Mutating a nanobody against a PadR domain protein

The target was a transcription regulator PadR N-terminal domain-containing protein from Gemmatimonadota.

Target sequence: MPRSLGVTSLRILGAIRDGVAYGLDIVAHTGMPSGTVYPTLGRLKRSGLVRAHWEDQRVAEREGRPRRRYYELTPDGSAALSEGVARFRSLAADLAPETGSR

Starting nanobody, numbered sequentially along the chain: QVQLQESGGGLVQAGGSLRLSCTTSGFDISKYVPSWFRQAPGEEREFVGAITRSGRSTYYADSVKGRFTISRDNAKNTFYLQMNSLKTEDTAVYYCAAGKRLSWHGGGVDYWGQGTQVTVSS

Predicted complex (target, then binder):
């Protein structure tokens, strides 16, 4: 069984869920360095939480740039994201001041 | 049949406001990233703004940040562009768009609207 996902993985999964699916857009969206984002995407793919695919070559040609690799959540990735968010919500509730919870 | 239809365009004085609407049908907008693009005469179509699937994050071109606000109402199959503090350089045909992912250049857009004219006079 894979270990619980950390903040870095959850932020990347959340970006992909929201439609931010290209590595450099994920870097910009999360504010994390590419040296963190790309290795994390590799781990998530190997763990079966995301899948990757190349864009249609015709799109890249029209835009005058190299083909981009896009990511999407697998069903396991969506479940892992939900579970991870629930875990962090529980921690935040445990740490919150009493007056903030009313 | 998929349709995106813009409304709310027109003539407005500089400094004024307009709200554009994009009404969608034939697909589940909640699974898409809505966006707005614009094209002035003789110019390339340019990105204006987008809102993520969840609505939690928005993105804007630098030229419109702080003046324009994109929003979505999935229950009405509609998304909006609120344009405040309009300038003459905002004059363009505005297109609503939808794609499965964020696209700054339109290459990832699956569906385009017909366009609505916005004219800002001094």
């Amino acid at each position: 069984m894979p270990r619980s996902l950390g903040v870095t993985s959850l932020r990347i999964l959340g970006a992909i869920r929201d439609g931010v699916a290209y590595g450099l857009d994920i870097v910009a969206h999360t504010g994390m360095p590419s040296g963190t984002v790309y290795p994390t995407l590799g781990r998530l793919k190997r763990s079966g939480l995301v899948r990757a695919h190349w864009e249609d070559q015709r799109v890249a040609e029209r835009e005058g740039r190299p083909r981009r690799r896009y990511y999407e959540l697998t069903p396991d990735g969506s479940a892992a994201l939900s579970e991870g968010v629930a875990r962090f919500r529980s921690l935040a509730a445990d740490l919150a001041p009493e007056t903030g919870s009313r | 049949q998929v349709q995106l239809q813009e409304s709310g365009g027109g003539l407005v004085q500089a400094g004024g406001s307009l709200r554009l609407s994009c009404t969608t049908s034939g697909f589940d907008i909640s699974k898409y990233v809505p966006s707005w693009f614009r094209q002035a005469p003789g110019e390339e179509r340019e990105f204006v703004g987008a809102i993520t699937r969840s609505g939690r994050s928005t993105y804007y071109a630098d030229s419109v940040k702080g003046r324009f606000t994109i929003s979505r109402d999935n229950a009405k199959n509609t998304f909006y562009l609120q344009m405040n503090s309009l300038k003459t350089e905002d004059t363009a045909v505005y297109y609503c768009a939808a794609g499965k992912r964020l696209s700054w250049h339109g290459g990832g857009v699956d569906y385009w609207g017909q366009g609505t004219q916005v004219t800002v006079s001094s």

No experiment stands behind these structures or binding outcomes; all are computed predictions.

The predicted grip of the Gly108→His variant on the target tightened greatly. The glycine, in the binder's CDR3, had made no steady contact. Histidine hydrogen-bonded to target Glu55 and Tyr70 and packed against both and Val59, so its polar ring apparently suited a previously unused patch. This variant became the baseline.

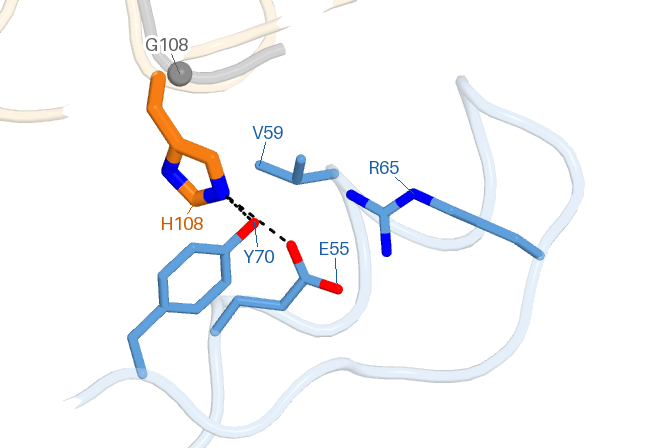
Gly108→His, with the old residue in gray, the new in orange, and target Glu55, Val59, Arg65 and Tyr70 in blue. Throughout, dashed lines are the polar contacts of just the one model drawn; the text follows the consensus of the predictions, so the two can differ.

Scoring Gly107→Leu suggested much poorer predicted binding. The backbone of this CDR3 glycine had hydrogen-bonded to target Glu63. With leucine, the binder could not be placed reliably, leaving no new contacts to interpret. The loop may have needed glycine's small size or flexibility. The baseline was kept.

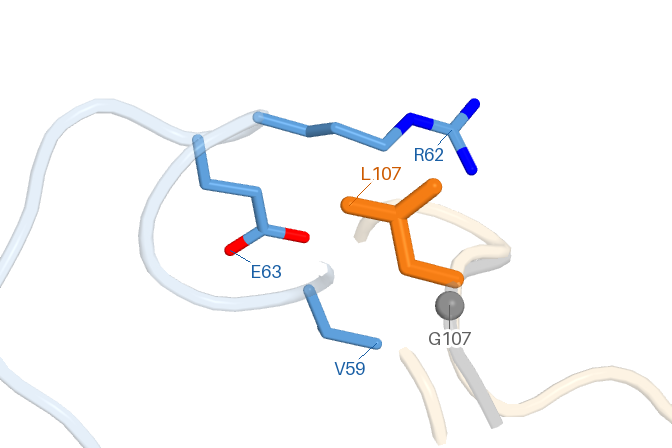
Gly107→Leu beside target Val59, Arg62 and Glu63.

What Pro34→Met + Arg101→Tyr produced was tighter predicted binding. Binder position 34, in CDR1, had no steady contact before or after. In CDR3, Arg101 had hydrogen-bonded to target His53 and rested against Tyr70. Tyrosine lay against target Ala21, His53, Tyr70 and Glu72, hydrogen-bonding to His53 and Glu72, while binder Val33 and Arg53 gained packing against target Gly19. The ring's broader fit was a plausible cause, though neither mutation was tested alone. Both joined His108 in the baseline.

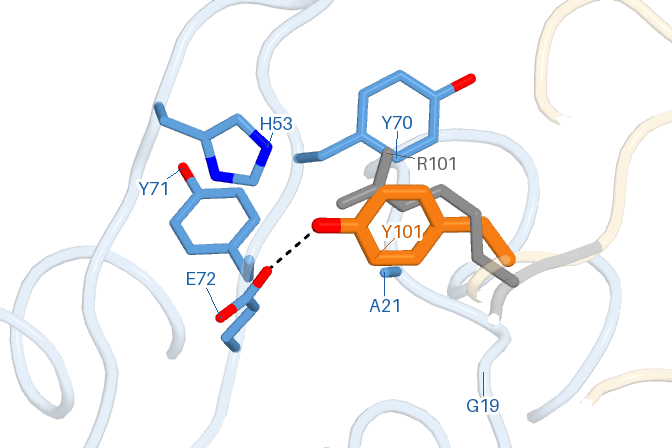
Arg101→Tyr among target Gly19, Ala21, His53, Tyr70 and Glu72.

With Thr52→Lys + Arg56→Gln applied, binding was predicted to fall sharply. In CDR2, Thr52 had packed against target Asp18, and Arg56 had sat near the like charges of target Arg17 and Arg89. Glutamine might have eased that repulsion, but no dependable binding arrangement emerged. Lysine may have been too long for the threonine's place, although the two effects could not be separated. Neither mutation was kept.

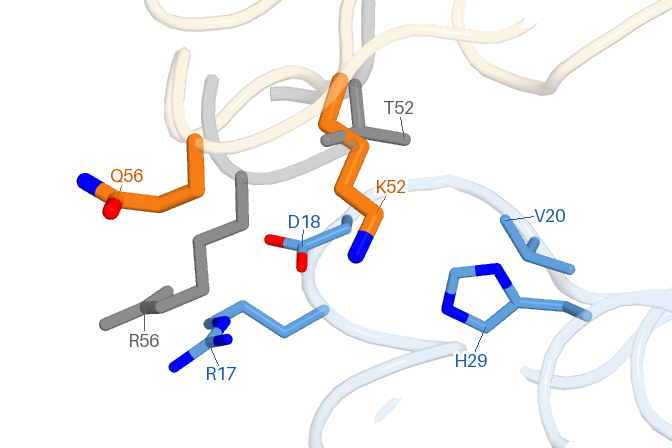
Thr52→Lys + Arg56→Gln with target Arg17, Asp18, Val20 and His29.

For Ser54→Ala + Tyr59→Asn, computed binding was much lower. In CDR2, Ser54 had hydrogen-bonded to target Asp18 through both backbone and side chain, and Tyr59 to target His29. Neither replacement held a steady contact, and some packing by binder Arg53 and Tyr101 was lost. New salt bridges, from binder Arg56 to target Asp18 and binder Lys100 to target Glu72, evidently did not compensate. The baseline stood.

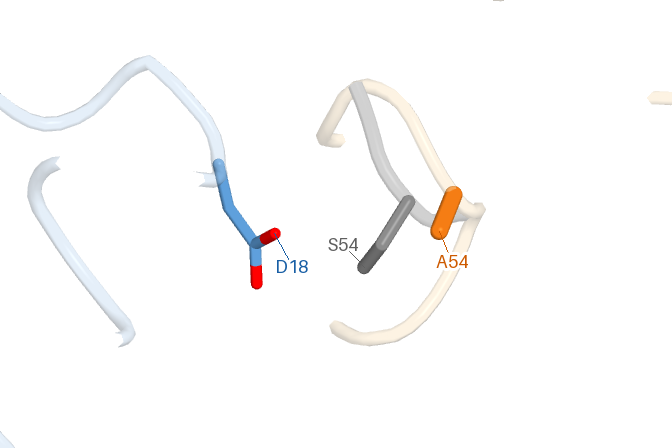
Ser54→Ala next to target Asp18.

The Gly107→Ile + His108→Glu variant showed greatly reduced binding in the prediction. Isoleucine packed against target Val59 and Arg62 but lacked the backbone bond to Glu63. Glutamate only grazed the histidine's former patch, perhaps repelled by target Glu55 and Asp56. Binder Trp104 also lost its hydrogen bond to target Asp25. The pair was discarded.

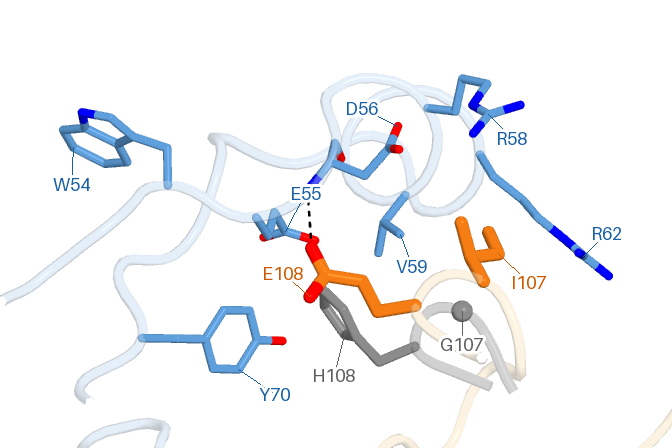
Gly107→Ile + His108→Glu with target Glu55, Asp56, Val59, Arg62 and Tyr70.

The modelled grip of the Thr52→Tyr variant loosened severely. Threonine had fitted against target Asp18, whereas the tyrosine variant had no trustworthy placement. Together with the earlier lysine, this suggested little room for a large side chain here. Thr52 stayed.

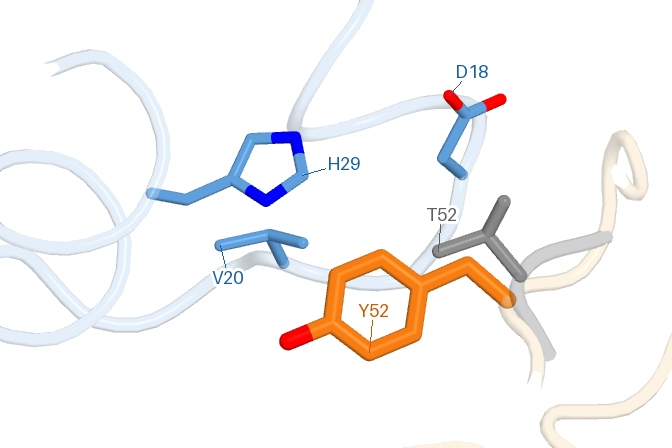
Thr52→Tyr near target Asp18, Val20 and His29.

Scoring Gly107→Leu, now on the baseline carrying Met34 and Tyr101, suggested far poorer predicted binding. This time leucine settled against target Val59, Arg62 and Glu63. However, the backbone bond to Glu63 was gone, as was the hydrogen bond from binder His108 to target Tyr70. The added packing seemed a poor trade for these bonds, and glycine was retained.

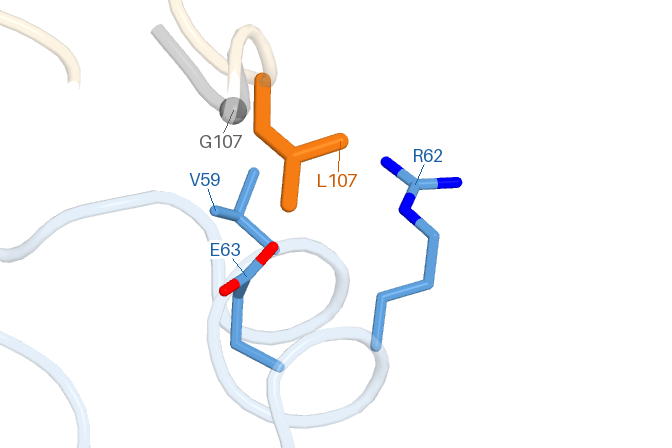
Gly107→Leu with target Val59, Arg62 and Glu63.

What Tyr59→Asp + Gly106→His produced was much weaker computed binding. Aspartate preserved a hydrogen bond to target His29, and CDR3 position 106 merely went from brushing target Glu63 to brushing Arg62. Elsewhere, binder Leu102 gained packing against target His29, but binder Arg53 and Tyr101 lost some packing and Trp104 lost its bond to target Asp25. The damage may therefore have been indirect, and could not be assigned to either mutation. Both were dropped.

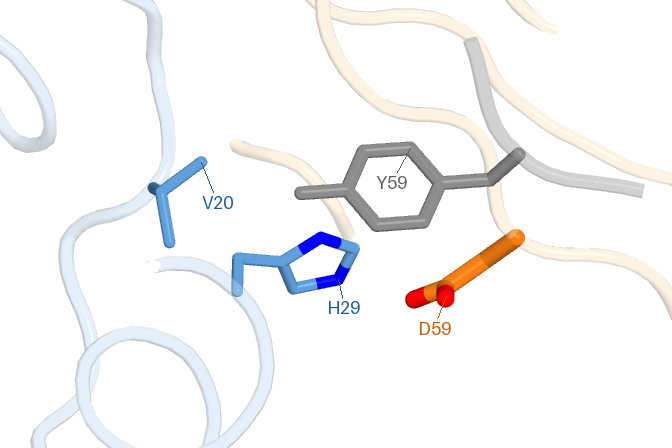
Tyr59→Asp beside target Val20 and His29.

With Thr52→Glu + Arg53→Tyr applied, expected binding was greatly reduced. Both original CDR2 residues had packed against target Asp18, and Arg53 had also hydrogen-bonded to the backbones of target Arg17 and Asp18. The variant's position on the target was uncertain. A longer, acidic residue beside Asp18 and the loss of the arginine were both possible causes. The baseline was unchanged.

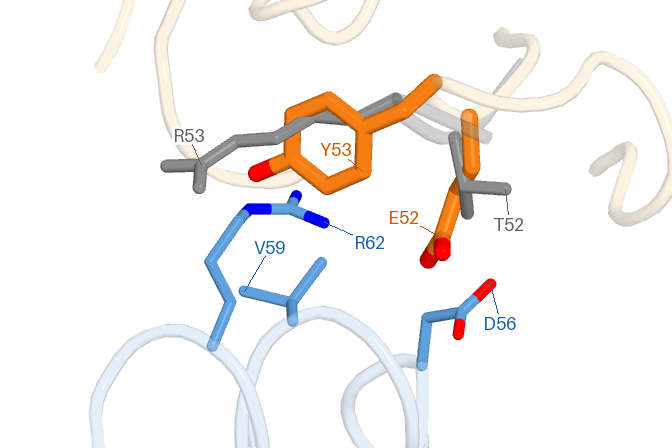
Thr52→Glu + Arg53→Tyr, with the old binder laid onto the new pose, near target Asp56, Val59 and Arg62.

For Gly99→Gln, predicted binding was far lower. Neither residue at this CDR3 position touched the target steadily. Yet binder Tyr101, Gly107 and His108 lost hydrogen bonds to target His53, Glu63 and Glu55, respectively, suggesting that the added side chain had shifted the loop. Gly99 was kept.

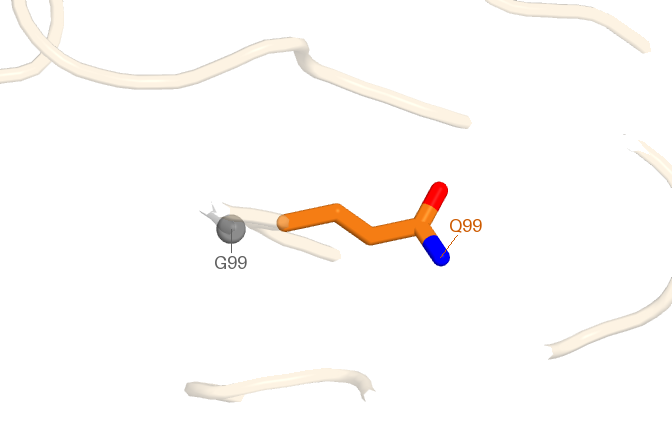
Gly99→Gln, with no target residue close enough to be drawn.

The Arg56→Lys + Tyr101→Met variant showed sharply reduced modelled binding. Lysine made no lasting contact. Methionine packed against target Gly19, Ala21 and Tyr70 but lacked tyrosine's hydrogen bonds to His53 and Glu72, and binder His108 lost its hold on target Tyr70. These losses probably outweighed new hydrogen bonds from binder Ser103, Trp104 and His105 to target Glu63. Neither mutation was carried forward.

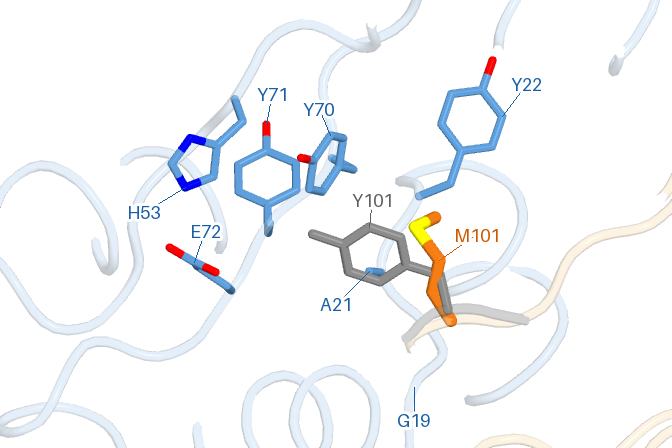
Tyr101→Met among target Gly19, Ala21, His53, Tyr70 and Glu72.

The predicted grip of the Trp104→Pro variant loosened. This CDR3 tryptophan had both packed against and hydrogen-bonded to target Asp25. Proline, with neither the large ring nor a hydrogen-bond donor, made no steady contact, which likely explained the decline. Trp104 remained.

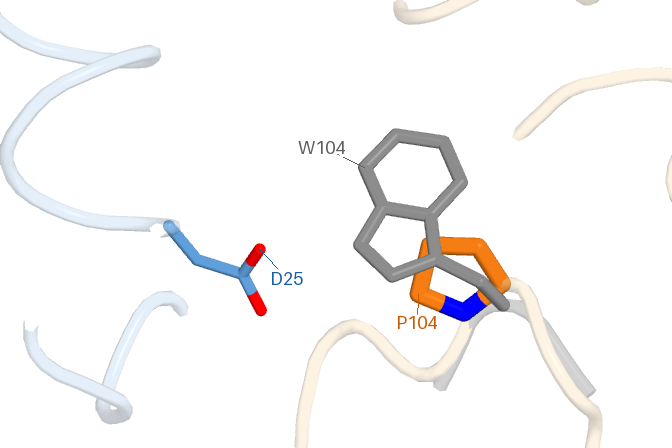
Trp104→Pro next to target Asp25.

Scoring His105→Ser suggested poorer computed binding. Serine kept this CDR3 position's packing against target Glu63 and added a hydrogen bond to it, while binder Lys100 formed a salt bridge with target Glu72. Binder Gly107, however, lost its backbone bond to Glu63, which may have mattered more. The baseline kept His105.

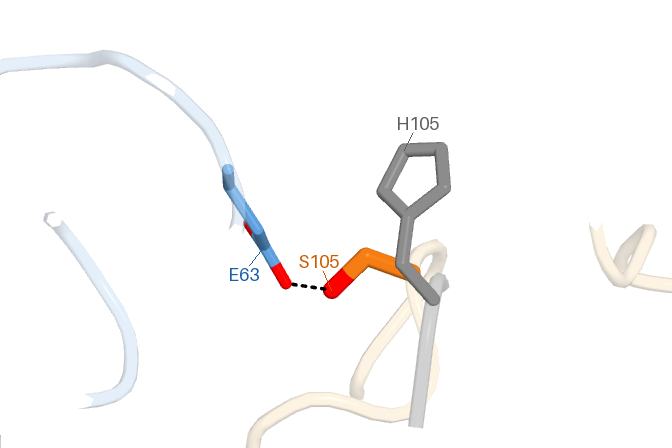
His105→Ser next to target Glu63.

What His108→Ala produced was far weaker predicted binding. Alanine only skimmed target Val59 and Tyr70 and lost the hydrogen bonds to Glu55 and Tyr70. A new backbone bond from binder Gly107 to target Arg62 did not offset this. The earlier gain thus seemed to depend on the histidine ring, beyond simply replacing glycine. His108 stayed.

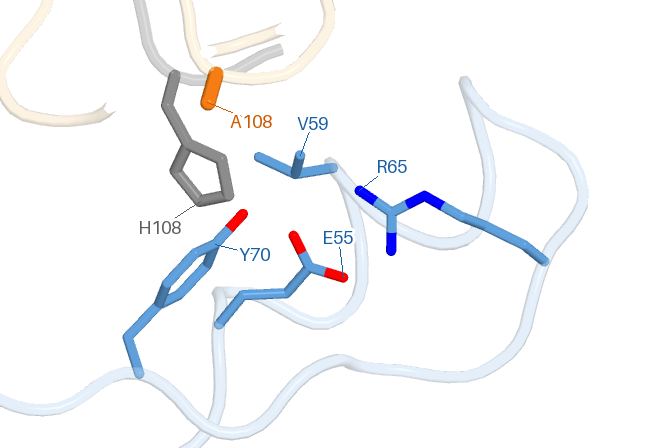
His108→Ala with target Glu55, Val59, Arg65 and Tyr70.

With Tyr101→Arg + Gly107→Ala applied, binding was expected to drop steeply. Of the tyrosine's contacts, arginine retained only packing against target Tyr70. Alanine touched target Glu63 without making glycine's backbone bond. Either loss could have contributed, and the pair was set aside.

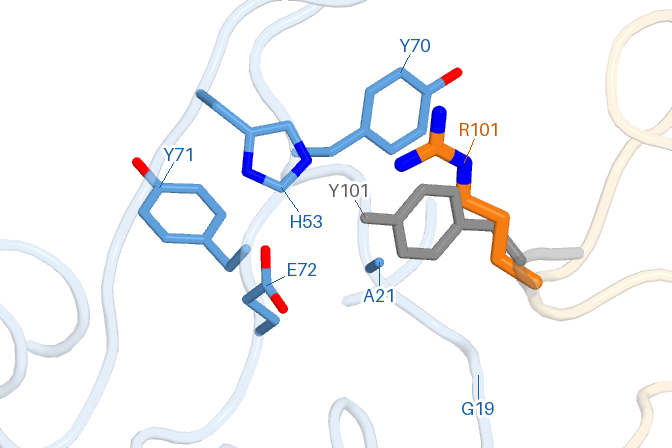
Tyr101→Arg among target Gly19, Ala21, His53, Tyr70 and Glu72.

For Ser54→Asp, modelled binding was much lower. Serine's hydrogen bonds to target Asp18 gave way to two neighbouring negative charges, which probably repelled each other. Binder Arg53 also lost its packing against target Gly19. The salt bridge from binder Lys100 to target Glu72 appeared again without rescuing the variant, and Ser54 was kept.

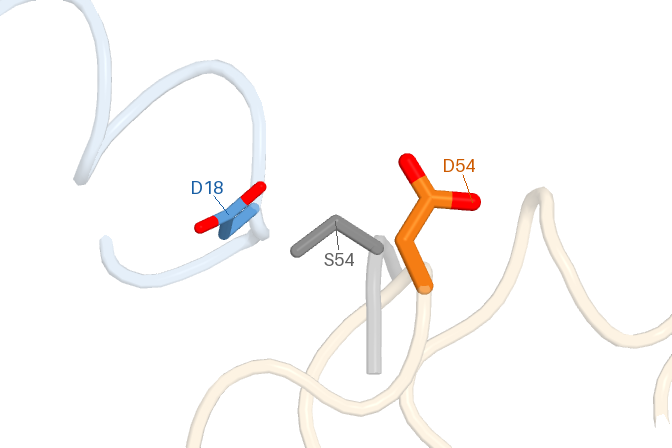
Ser54→Asp beside target Asp18.

The Gly107→Arg variant showed greatly reduced predicted binding. Arginine packed against target Val59, Arg62 and Glu63 and formed a salt bridge with Glu63, but it lost the backbone bond and came near the positive charge of Arg62. Repulsion may have contributed, though uncharged leucine had also fared badly, pointing to a need for glycine itself. The baseline stood.

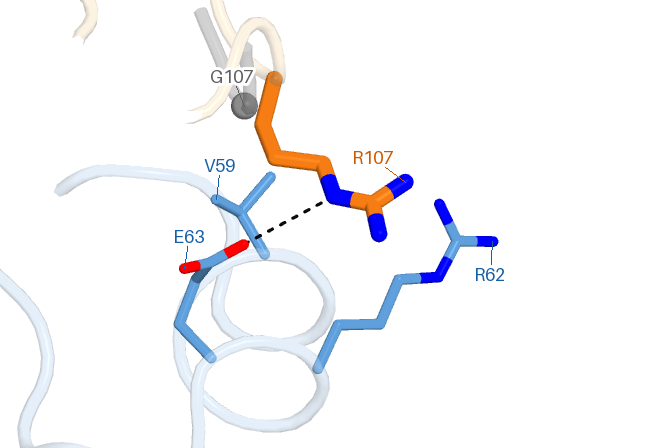
Gly107→Arg beside target Val59, Arg62 and Glu63.

The best design overall carried Pro34→Met + Arg101→Tyr + Gly108→His. It was predicted to bind far better than the starting nanobody, with moderate confidence in the modelled interface.

Final sequence: QVQLQESGGGLVQAGGSLRLSCTTSGFDISKYVMSWFRQAPGEEREFVGAITRSGRSTYYADSVKGRFTISRDNAKNTFYLQMNSLKTEDTAVYYCAAGKYLSWHGGHVDYWGQGTQVTVSS

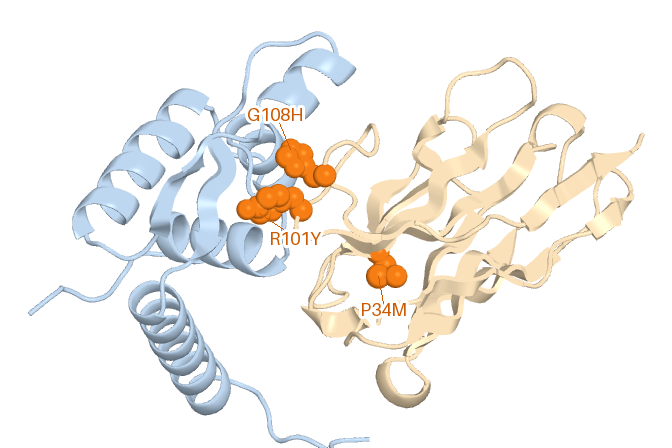
The whole final complex, with the target in pale blue, the binder in pale orange and the side chains that differ from the start as orange spheres.

In the binder's CDR3, the predictions favored rings that both packed and hydrogen-bonded: His108 against target Glu55, Val59 and Tyr70; Tyr101 against target Ala21, His53, Tyr70 and Glu72; and Trp104 against target Asp25. The evidence for Tyr101 came only from paired mutations. They also favored His105 against target Glu63, and glycine at binder positions 99 and 107, apparently to preserve the loop's shape and its backbone bond to Glu63.

In CDR2, the predictions favored small hydroxyl-bearing residues, Thr52 and Ser54, around target Asp18. Binder Arg53 held the neighbouring target backbone and Tyr59 reached target His29, though neither was mutated alone. The changes to avoid were bulk at binder position 52, negative charge facing target Asp18 and probably Glu55, removal of the CDR3 rings, and replacement of Gly99 or Gly107. Extra packing or a new salt bridge did not improve predicted binding when the baseline's hydrogen bonds were lost in exchange.